User: An arginine on a helix of DarP, a ribosomal maturation protein from Gammaproteobacteria, has several residues of an 81-residue minibinder gathered around it. How do the two proteins meet?

Target: MTNEHDEDDFVSKSERKRDVLAITDLGRQLVDLPPGQLNELPLSDEVLAAVQLAKKIRNKHVGFKRQIQFIGKLLRHDDPQPIFDALAAKEQEHLHQQAHFHALEQWRDRILAEGDSAIQAFIDEHPGADRQHIRQLVRLAQKQKAENKPPAAFRELFKYLREIS

Starting binder: LPPYFVKELAELILDGRPGEALEELLEYLKKRVIDFAEIDTDDDDEDDVVDEEDLRDFIKALIEVSLEMIANYIEKIKAAR

Co-folded model of the target and the binder:
């Protein structure tokens, strides 16, 4: 019974080599990060210093490659999972923000094009939205466009939709 | 530089013993340069030969980063005192 768990826990030589390559790639990603983002990650002082050294010799092919391997060694020793998790969380937040802004632009354009039917659809999804305020902004945006004025209401409509969402 | 070593060097400097700190730093730097030059090349990439410029660039970067770490730790200690 107990010996069967050894196969599930056993990491083959090929799997260890793939794990090493994945952690070496993490080291490369860290070197490519701007210092501000790098300082937000849960890096040990030794890892951070090794990454900073790699940045200084980035254009020195042989030395850079050796320093990347050294960073990978440090990361394997210090358990890299928290760093992987932090990077994944930052990427997901970035993608979410982009999708959110894109969706709001689509709502703005739809509300301006379709009027009350789109306003109702937005309120159905965001019950806190003020119908009369949105209508006022739509009317003002259309007037400003017709009069060739700066599109202040167009921008204000997006801001309002963002505040409510 | 290991965190304990940075702390040790910084405390030597603040205790008025910079000569001892320098000696320890130089010994560490020598070891790091030797390790860099002797890095295991048992992988299949035999074209990775360290030349004189690679060594020079590594030594320069190693010194710069090491001094930054020590200086930053000294600033941290002074802010806490």
């Amino acid at each position: 019974m107990t010996n069967e768990h050894d196969e599930d826990d056993f990491v083959s030589k090929s799997e260890r080599k793939r794990d090493v390559l994945a952690i070496t790639d993490l080291g490369r990603q860290l070197v490519d990060l701007p210092p501000g983002q790098l300082n937000e990650l849960p890096l040990s002082d030794e890892v951070l210093a090794a990454v900073q050294l790699a940045k200084k010799i980035r254009n020195k092919h042989v030395g850079f490659k050796r320093q990347i391997q050294f960073i990978g060694k440090l990361l394997r020793h210090d358990d890299p999972q928290p760093i992987f998790d932090a990077l994944a969380a930052k990427e997901q937040e970035h993608l979410h923000q982009q999708a959110h802004f894109h969706a709001l632009e689509q709502w703005r354009d739809r509300i301006l094009a379709e009027g009350d039917s789109a306003i109702q659809a937005f309120i159905d999804e965001h019950p806190g939205a003020d119908r009369q305020h949105i209508r006022q902004l739509v009317r003002l945006a259309q007037k400003q466009k017709a009069e060739n004025k700066p599109p202040a209401a167009f921008r204000e409509l997006f801001k309002y939709l963002r505040e409510i969402s | 530089l290991p965190p304990y070593f940075v702390k040790e060097l910084a405390e030597l400097i603040l205790d008025g013993r910079p000569g001892e700190a320098l000696e320890e730093l130089l010994e560490y730097l020598k070891k790091r340069v030797i390790d860099f030059a002797e890095i295991d090349t048992d992988d299949d990439d035999e074209d990775d030969v360290v030349d004189e410029e690679d060594l020079r660039d590594f030594i320069k970067a190693l010194i710069e980063v090491s001094l930054e770490m020590i200086a930053n730790y000294i600033e941290k200690i002074k802010a806490a005192r």

Model: All structures and binding outcomes here are computed, not measured. That arginine, the target's Arg66, meets the binder's second helix and the following loop. The binder's third helix covers the target's Ala49 and Leu53, and acidic binder residues pair with target Lys56, Lys60 and Lys65. Mutations always refer to the binder.

User: Would D54L make this binder worse or better at binding the target?

Model: Neither, by prediction, so the starting design remains the current lead. Aspartate and leucine at this third-helix position both rest against the target's Val62, and the greasier side chain brings no evident advantage.

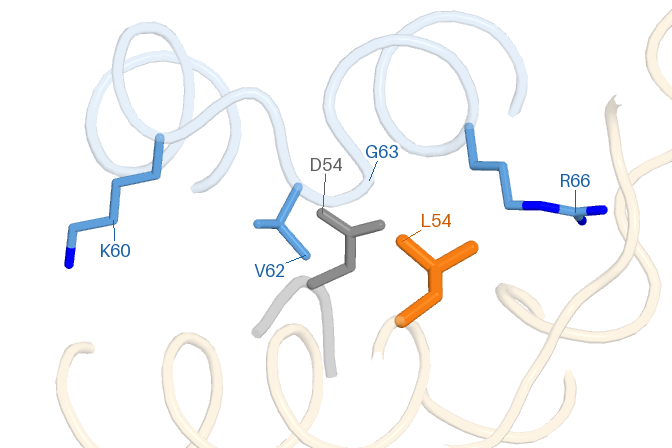
D54L near target Lys60, Val62, Gly63 and Arg66, with the old side chain gray, the new one orange and target residues blue. These views use one predicted model apiece and draw its polar contacts as dashes; the text counts only contacts that most of the models share.

User: If A37L goes in, is the complex more or less stable?

Model: More stable in the prediction, and this candidate becomes the current lead. Ala37, in the second helix, only grazes the target's Arg66, whereas Leu37 makes a backbone hydrogen bond to it. A leucine side chain cannot form such a bond, so it may help by settling the local backbone.

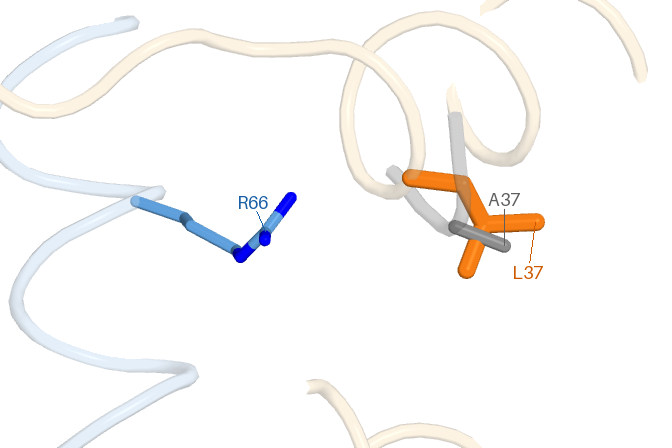
A37L beside target Arg66.

User: Do L1Q and I39M together raise affinity?

Model: Yes, predicted affinity improves greatly, and both carry forward. At the binder's tip, Gln1 brushes target Ser44 and Asp45, where leucine brushes Asp45 and Glu46. Loop residue Met39 lies against target Arg66, Gln69 and Phe70 as isoleucine does, without its backbone hydrogen bond to Arg66. These contacts do not explain the large gain or show which mutation supplies it.

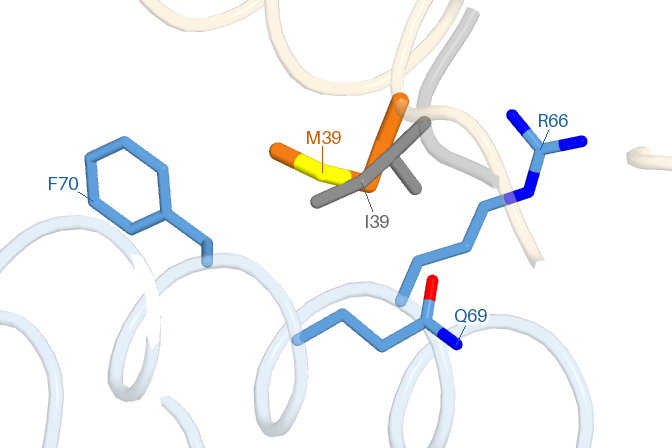
I39M with target Arg66, Gln69 and Phe70.

User: Would R32K with D54P make binding worse or better?

Model: Far worse, as modelled, so neither is kept. In the current lead, Arg32 of the second helix hydrogen-bonds to target Gln67 and leans on Phe70, while Asp54 touches target Val62. The mutant cannot be placed reliably on the target. Lysine lacks arginine's flat, hydrogen-bonding head, and proline can disrupt a helix, so either could be responsible.

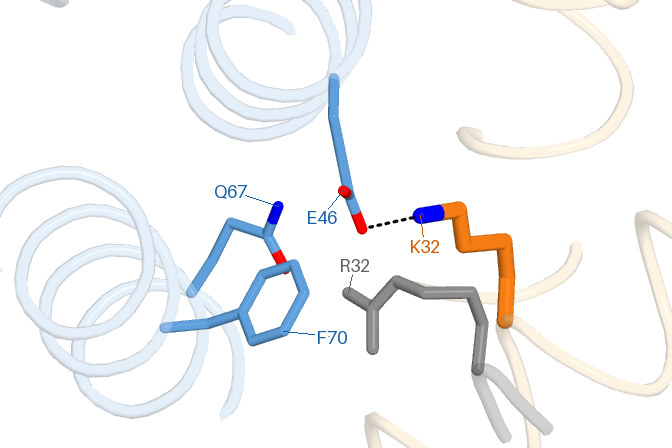
R32K with target Glu46, Gln67 and Phe70.

User: With P2S and M39D, would the complex be more or less stable?

Model: About equally stable, by prediction, and the current lead stands. Position 2, in the opening loop, exchanges contact with target Asp45 for a faint touch on Glu46. Asp39 gives up methionine's packing but forms a salt bridge with target Lys73, and the binder's Tyr4 gains contacts around target Asp45. Gains and losses may cancel.

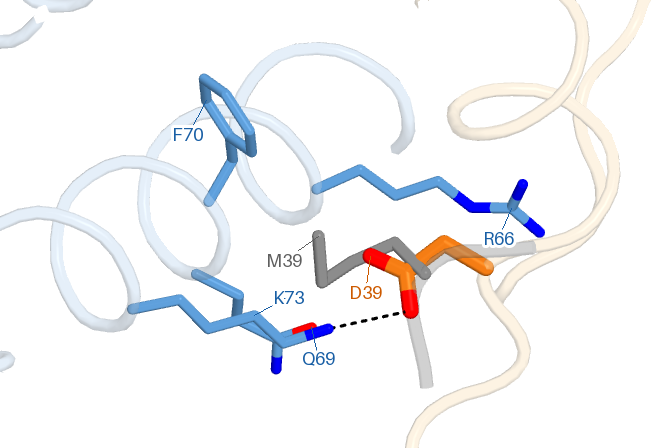
M39D among target Arg66, Gln69, Phe70 and Lys73.

User: Is Q1L a gain-of-affinity mutation?

Model: No, it reduces predicted affinity, so Gln1 stays. Leucine skims target Glu46 instead of Ser44 and Asp45, and the binder's Pro3 loses contact with that aspartate. Glutamine may suit this polar patch better, which suggests it contributes to the earlier paired gain.

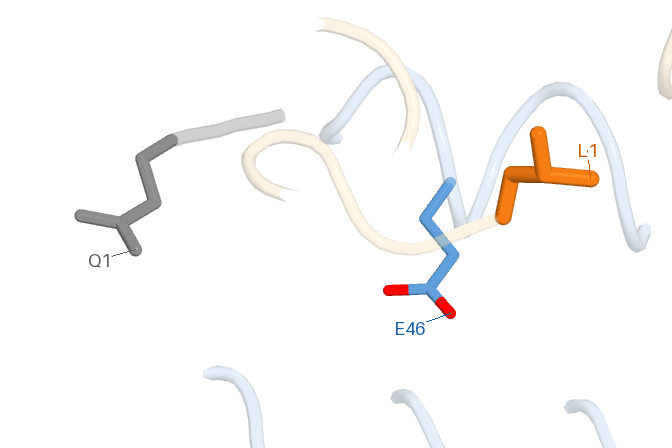
Q1L near target Glu46, with the old binder laid onto the new pose.

User: Hypothetically, would L37D worsen binding or improve it?

Model: It is predicted to worsen it, and Leu37 stays. The backbone hydrogen bond to target Arg66 survives, so that bond alone cannot explain leucine's advantage. Aspartate's weaker tendency to form a helix may matter, despite the positive charge nearby.

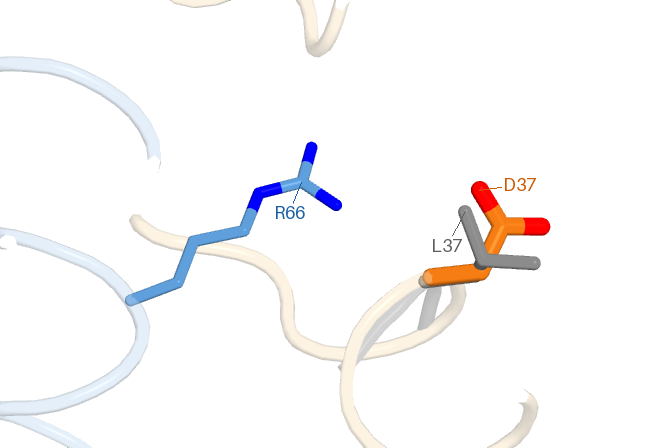
L37D beside target Arg66.

User: If E38M goes into the binder, does the complex gain or lose stability?

Model: Its computed stability is about the same, so the mutation is not kept. Both side chains at this second-helix position hardly reach target Arg66, which probably leaves their chemistry little to act on.

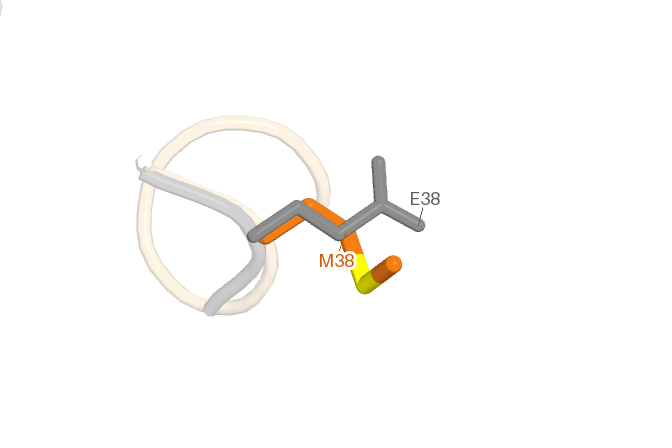
E38M, with no target residue close enough to be drawn.

User: Does Q1L combined with V6F increase affinity?

Model: Yes, predicted affinity improves, making this candidate the current lead. Val6, in the first helix, has no lasting target contact, but Phe6 lies against target Asp45 and Ala49. Binder Phe5, Phe6 and Lys7 also gain backbone hydrogen bonds to that aspartate, while position 1 moves from there to target His77. Since Q1L alone does worse, V6F appears to drive the gain, perhaps by seating the start of the helix against the target.

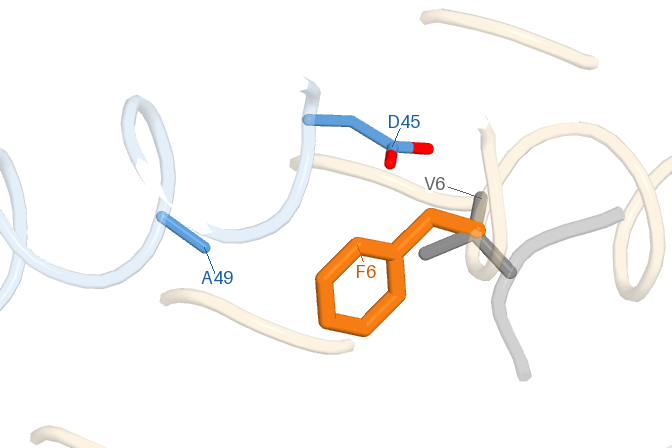
V6F with target Asp45 and Ala49.

User: Would D47F plus V65Y leave the binder worse or better at binding?

Model: Much worse, by prediction, and both are dropped. Loop position 47 loses its faint touch on target Val62. In the third helix, Val65 fits against target Ala49, Gln52, Leu53 and Lys56; tyrosine adds a hydrogen bond to Gln52 but loses Leu53. Binder Phe5 and Phe6 also lose their bonds to target Asp45. The bulky ring may push the binder out of position, though the two mutations are not separated.

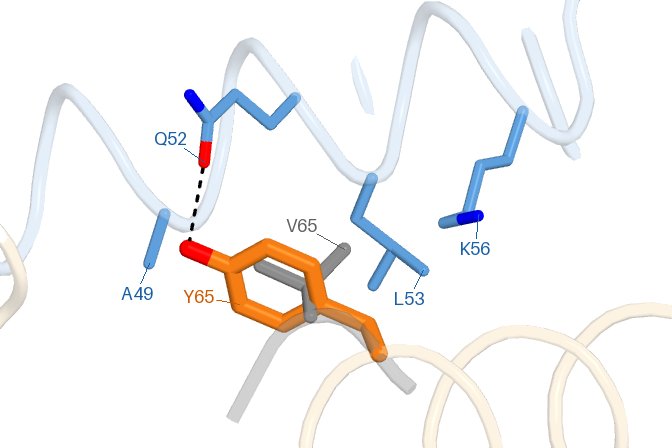
V65Y with target Ala49, Gln52, Leu53 and Lys56.

User: Would F36D make the complex more or less stable?

Model: About equally stable, as modelled, so Phe36 remains. This second-helix ring sits against target Gly63 and Arg66, with a backbone hydrogen bond to the arginine. Aspartate substitutes a salt bridge to Arg66, while binder Leu37 and Asp48 lose their backbone bonds to it. Charge pairing seems to compensate.

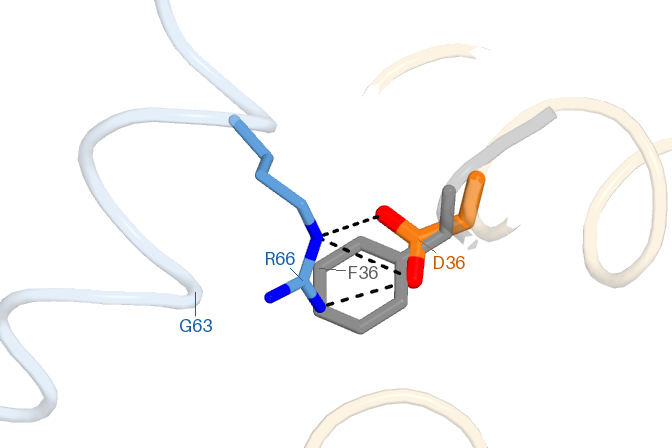
F36D with target Gly63 and Arg66.

User: Is T41D with L62F a gain in affinity?

Model: No, expected affinity is essentially unchanged, and neither carries forward. Loop position 41 trades contact with target Arg66 and Gln69 for a salt bridge with Lys65. In the third helix, Phe62 meets target Leu53 as leucine does, preserving a hydrophobic contact.

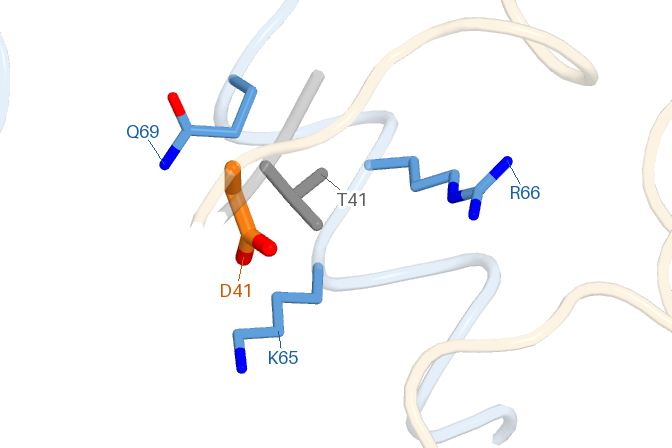
T41D with target Lys65, Arg66 and Gln69.

User: Would D35T and D48R make binding worse or better?

Model: Neither, according to the prediction, so the current lead holds. Thr35, in the second helix, touches target Phe70 more fully than aspartate does. Loop residue Arg48 gives up aspartate's salt bridge and backbone bond to target Arg66 and rests on Val62 instead. The new packing may offset that loss.

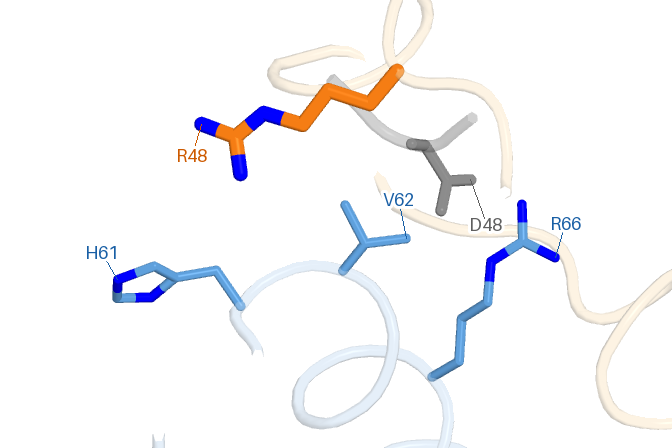
D48R with target His61, Val62 and Arg66.

User: If the binder takes D45Y, is the complex more or less stable?

Model: Predicted stability is about equal, and the binder keeps its own Asp45. Tyrosine loses this loop residue's salt bridge with target Lys65 and finds no steady partner. The binder's Asp43 pairs with the lysine instead, suggesting that the acidic loop has charges to spare.

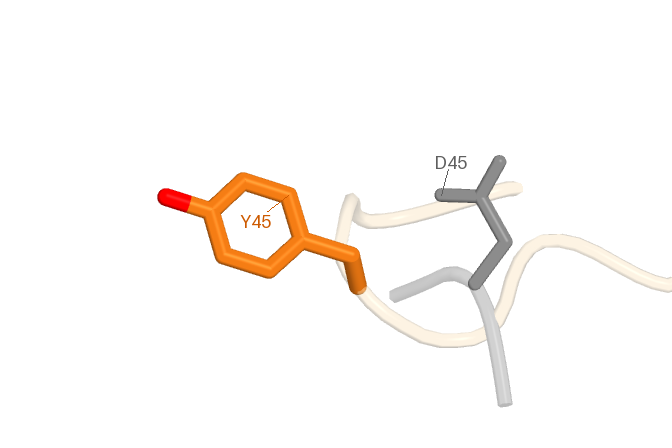
D45Y, with the old binder laid onto the new pose and no target residue near enough to draw.

User: Do Y4H and D47V improve affinity?

Model: No, computed affinity stays level, and the current lead is retained. Both loop positions are peripheral: histidine, like tyrosine, only grazes target Asp45, and Val47 loses a marginal contact with target Val62. This tolerance at 47 points toward V65Y as the cause of the earlier large loss, without proving it.

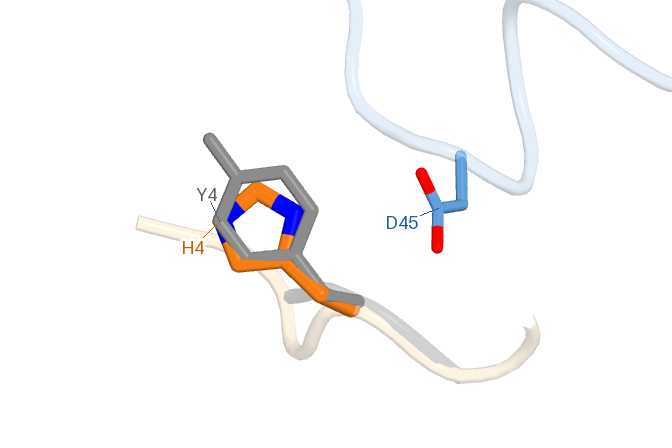
Y4H near target Asp45.

User: Hypothetically, would Y4N with M39I bind worse or better?

Model: Neither, as predicted, so both are set aside. Asn4 remains at the fringe of target Asp45, and Ile39 covers target Arg66, Gln69 and Phe70 just as methionine does. Methionine itself therefore seems dispensable here.

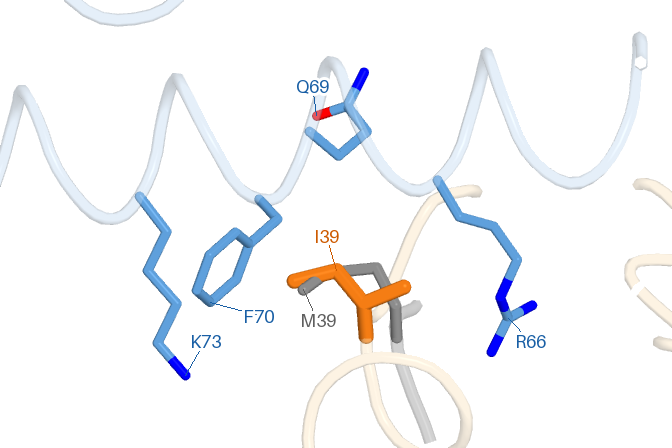
M39I with target Arg66, Gln69, Phe70 and Lys73.

User: With L37M and E64R, would the complex be more or less stable?

Model: About equally stable in the prediction, leaving the current lead in place. Met37, which favors helices as leucine does, keeps the backbone bond to target Arg66. Arg64, in the third helix, loses glutamate's salt bridge with target Lys56 and has no steady contact, so that bridge appears optional in this candidate.

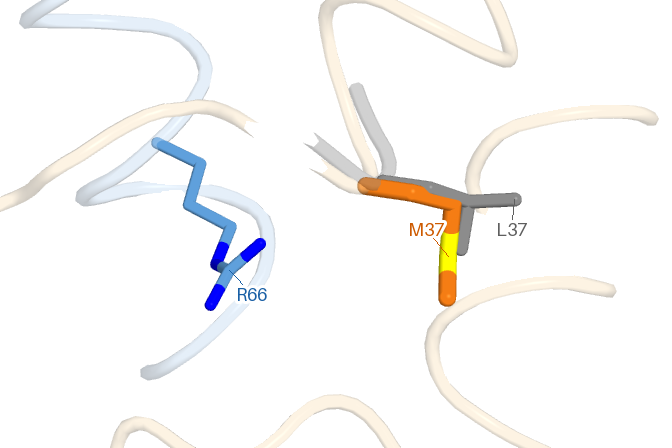
L37M beside target Arg66.

User: Which candidate is best overall?

Model: The one carrying V6F, A37L and I39M, with position 1 back to leucine. It is predicted to bind far better than the starting design.

Its sequence: LPPYFFKELAELILDGRPGEALEELLEYLKKRVIDFLEMDTDDDDEDDVVDEEDLRDFIKALIEVSLEMIANYIEKIKAAR

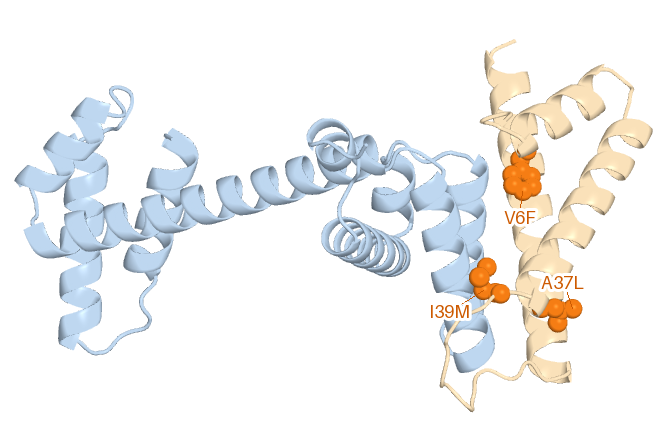
The whole final complex, with the target pale blue, the binder pale orange and side chains that differ from the start as orange spheres.

User: What does this target want from a binder?

Model: The predictions favor phenylalanine at binder position 6, against target Asp45 and Ala49, with the neighboring backbone bonded to that aspartate. Around target Arg66, they favor leucine or methionine at 37 over alanine or aspartate. Position 39 accepts a hydrophobic side chain against target Phe70 or, in one paired candidate, an acid reaching Lys73. The best design also covers target Leu53 with nonpolar residues at 58, 61, 62 and 65, and offers acids to the target's lysines, although individual salt bridges seem replaceable.

The predictions argue most strongly against R32K with D54P and D47F with V65Y. Since those come in pairs, the cautious reading is to keep the binder's Arg32, keep position 65 compact and hydrophobic, and avoid proline in the third helix.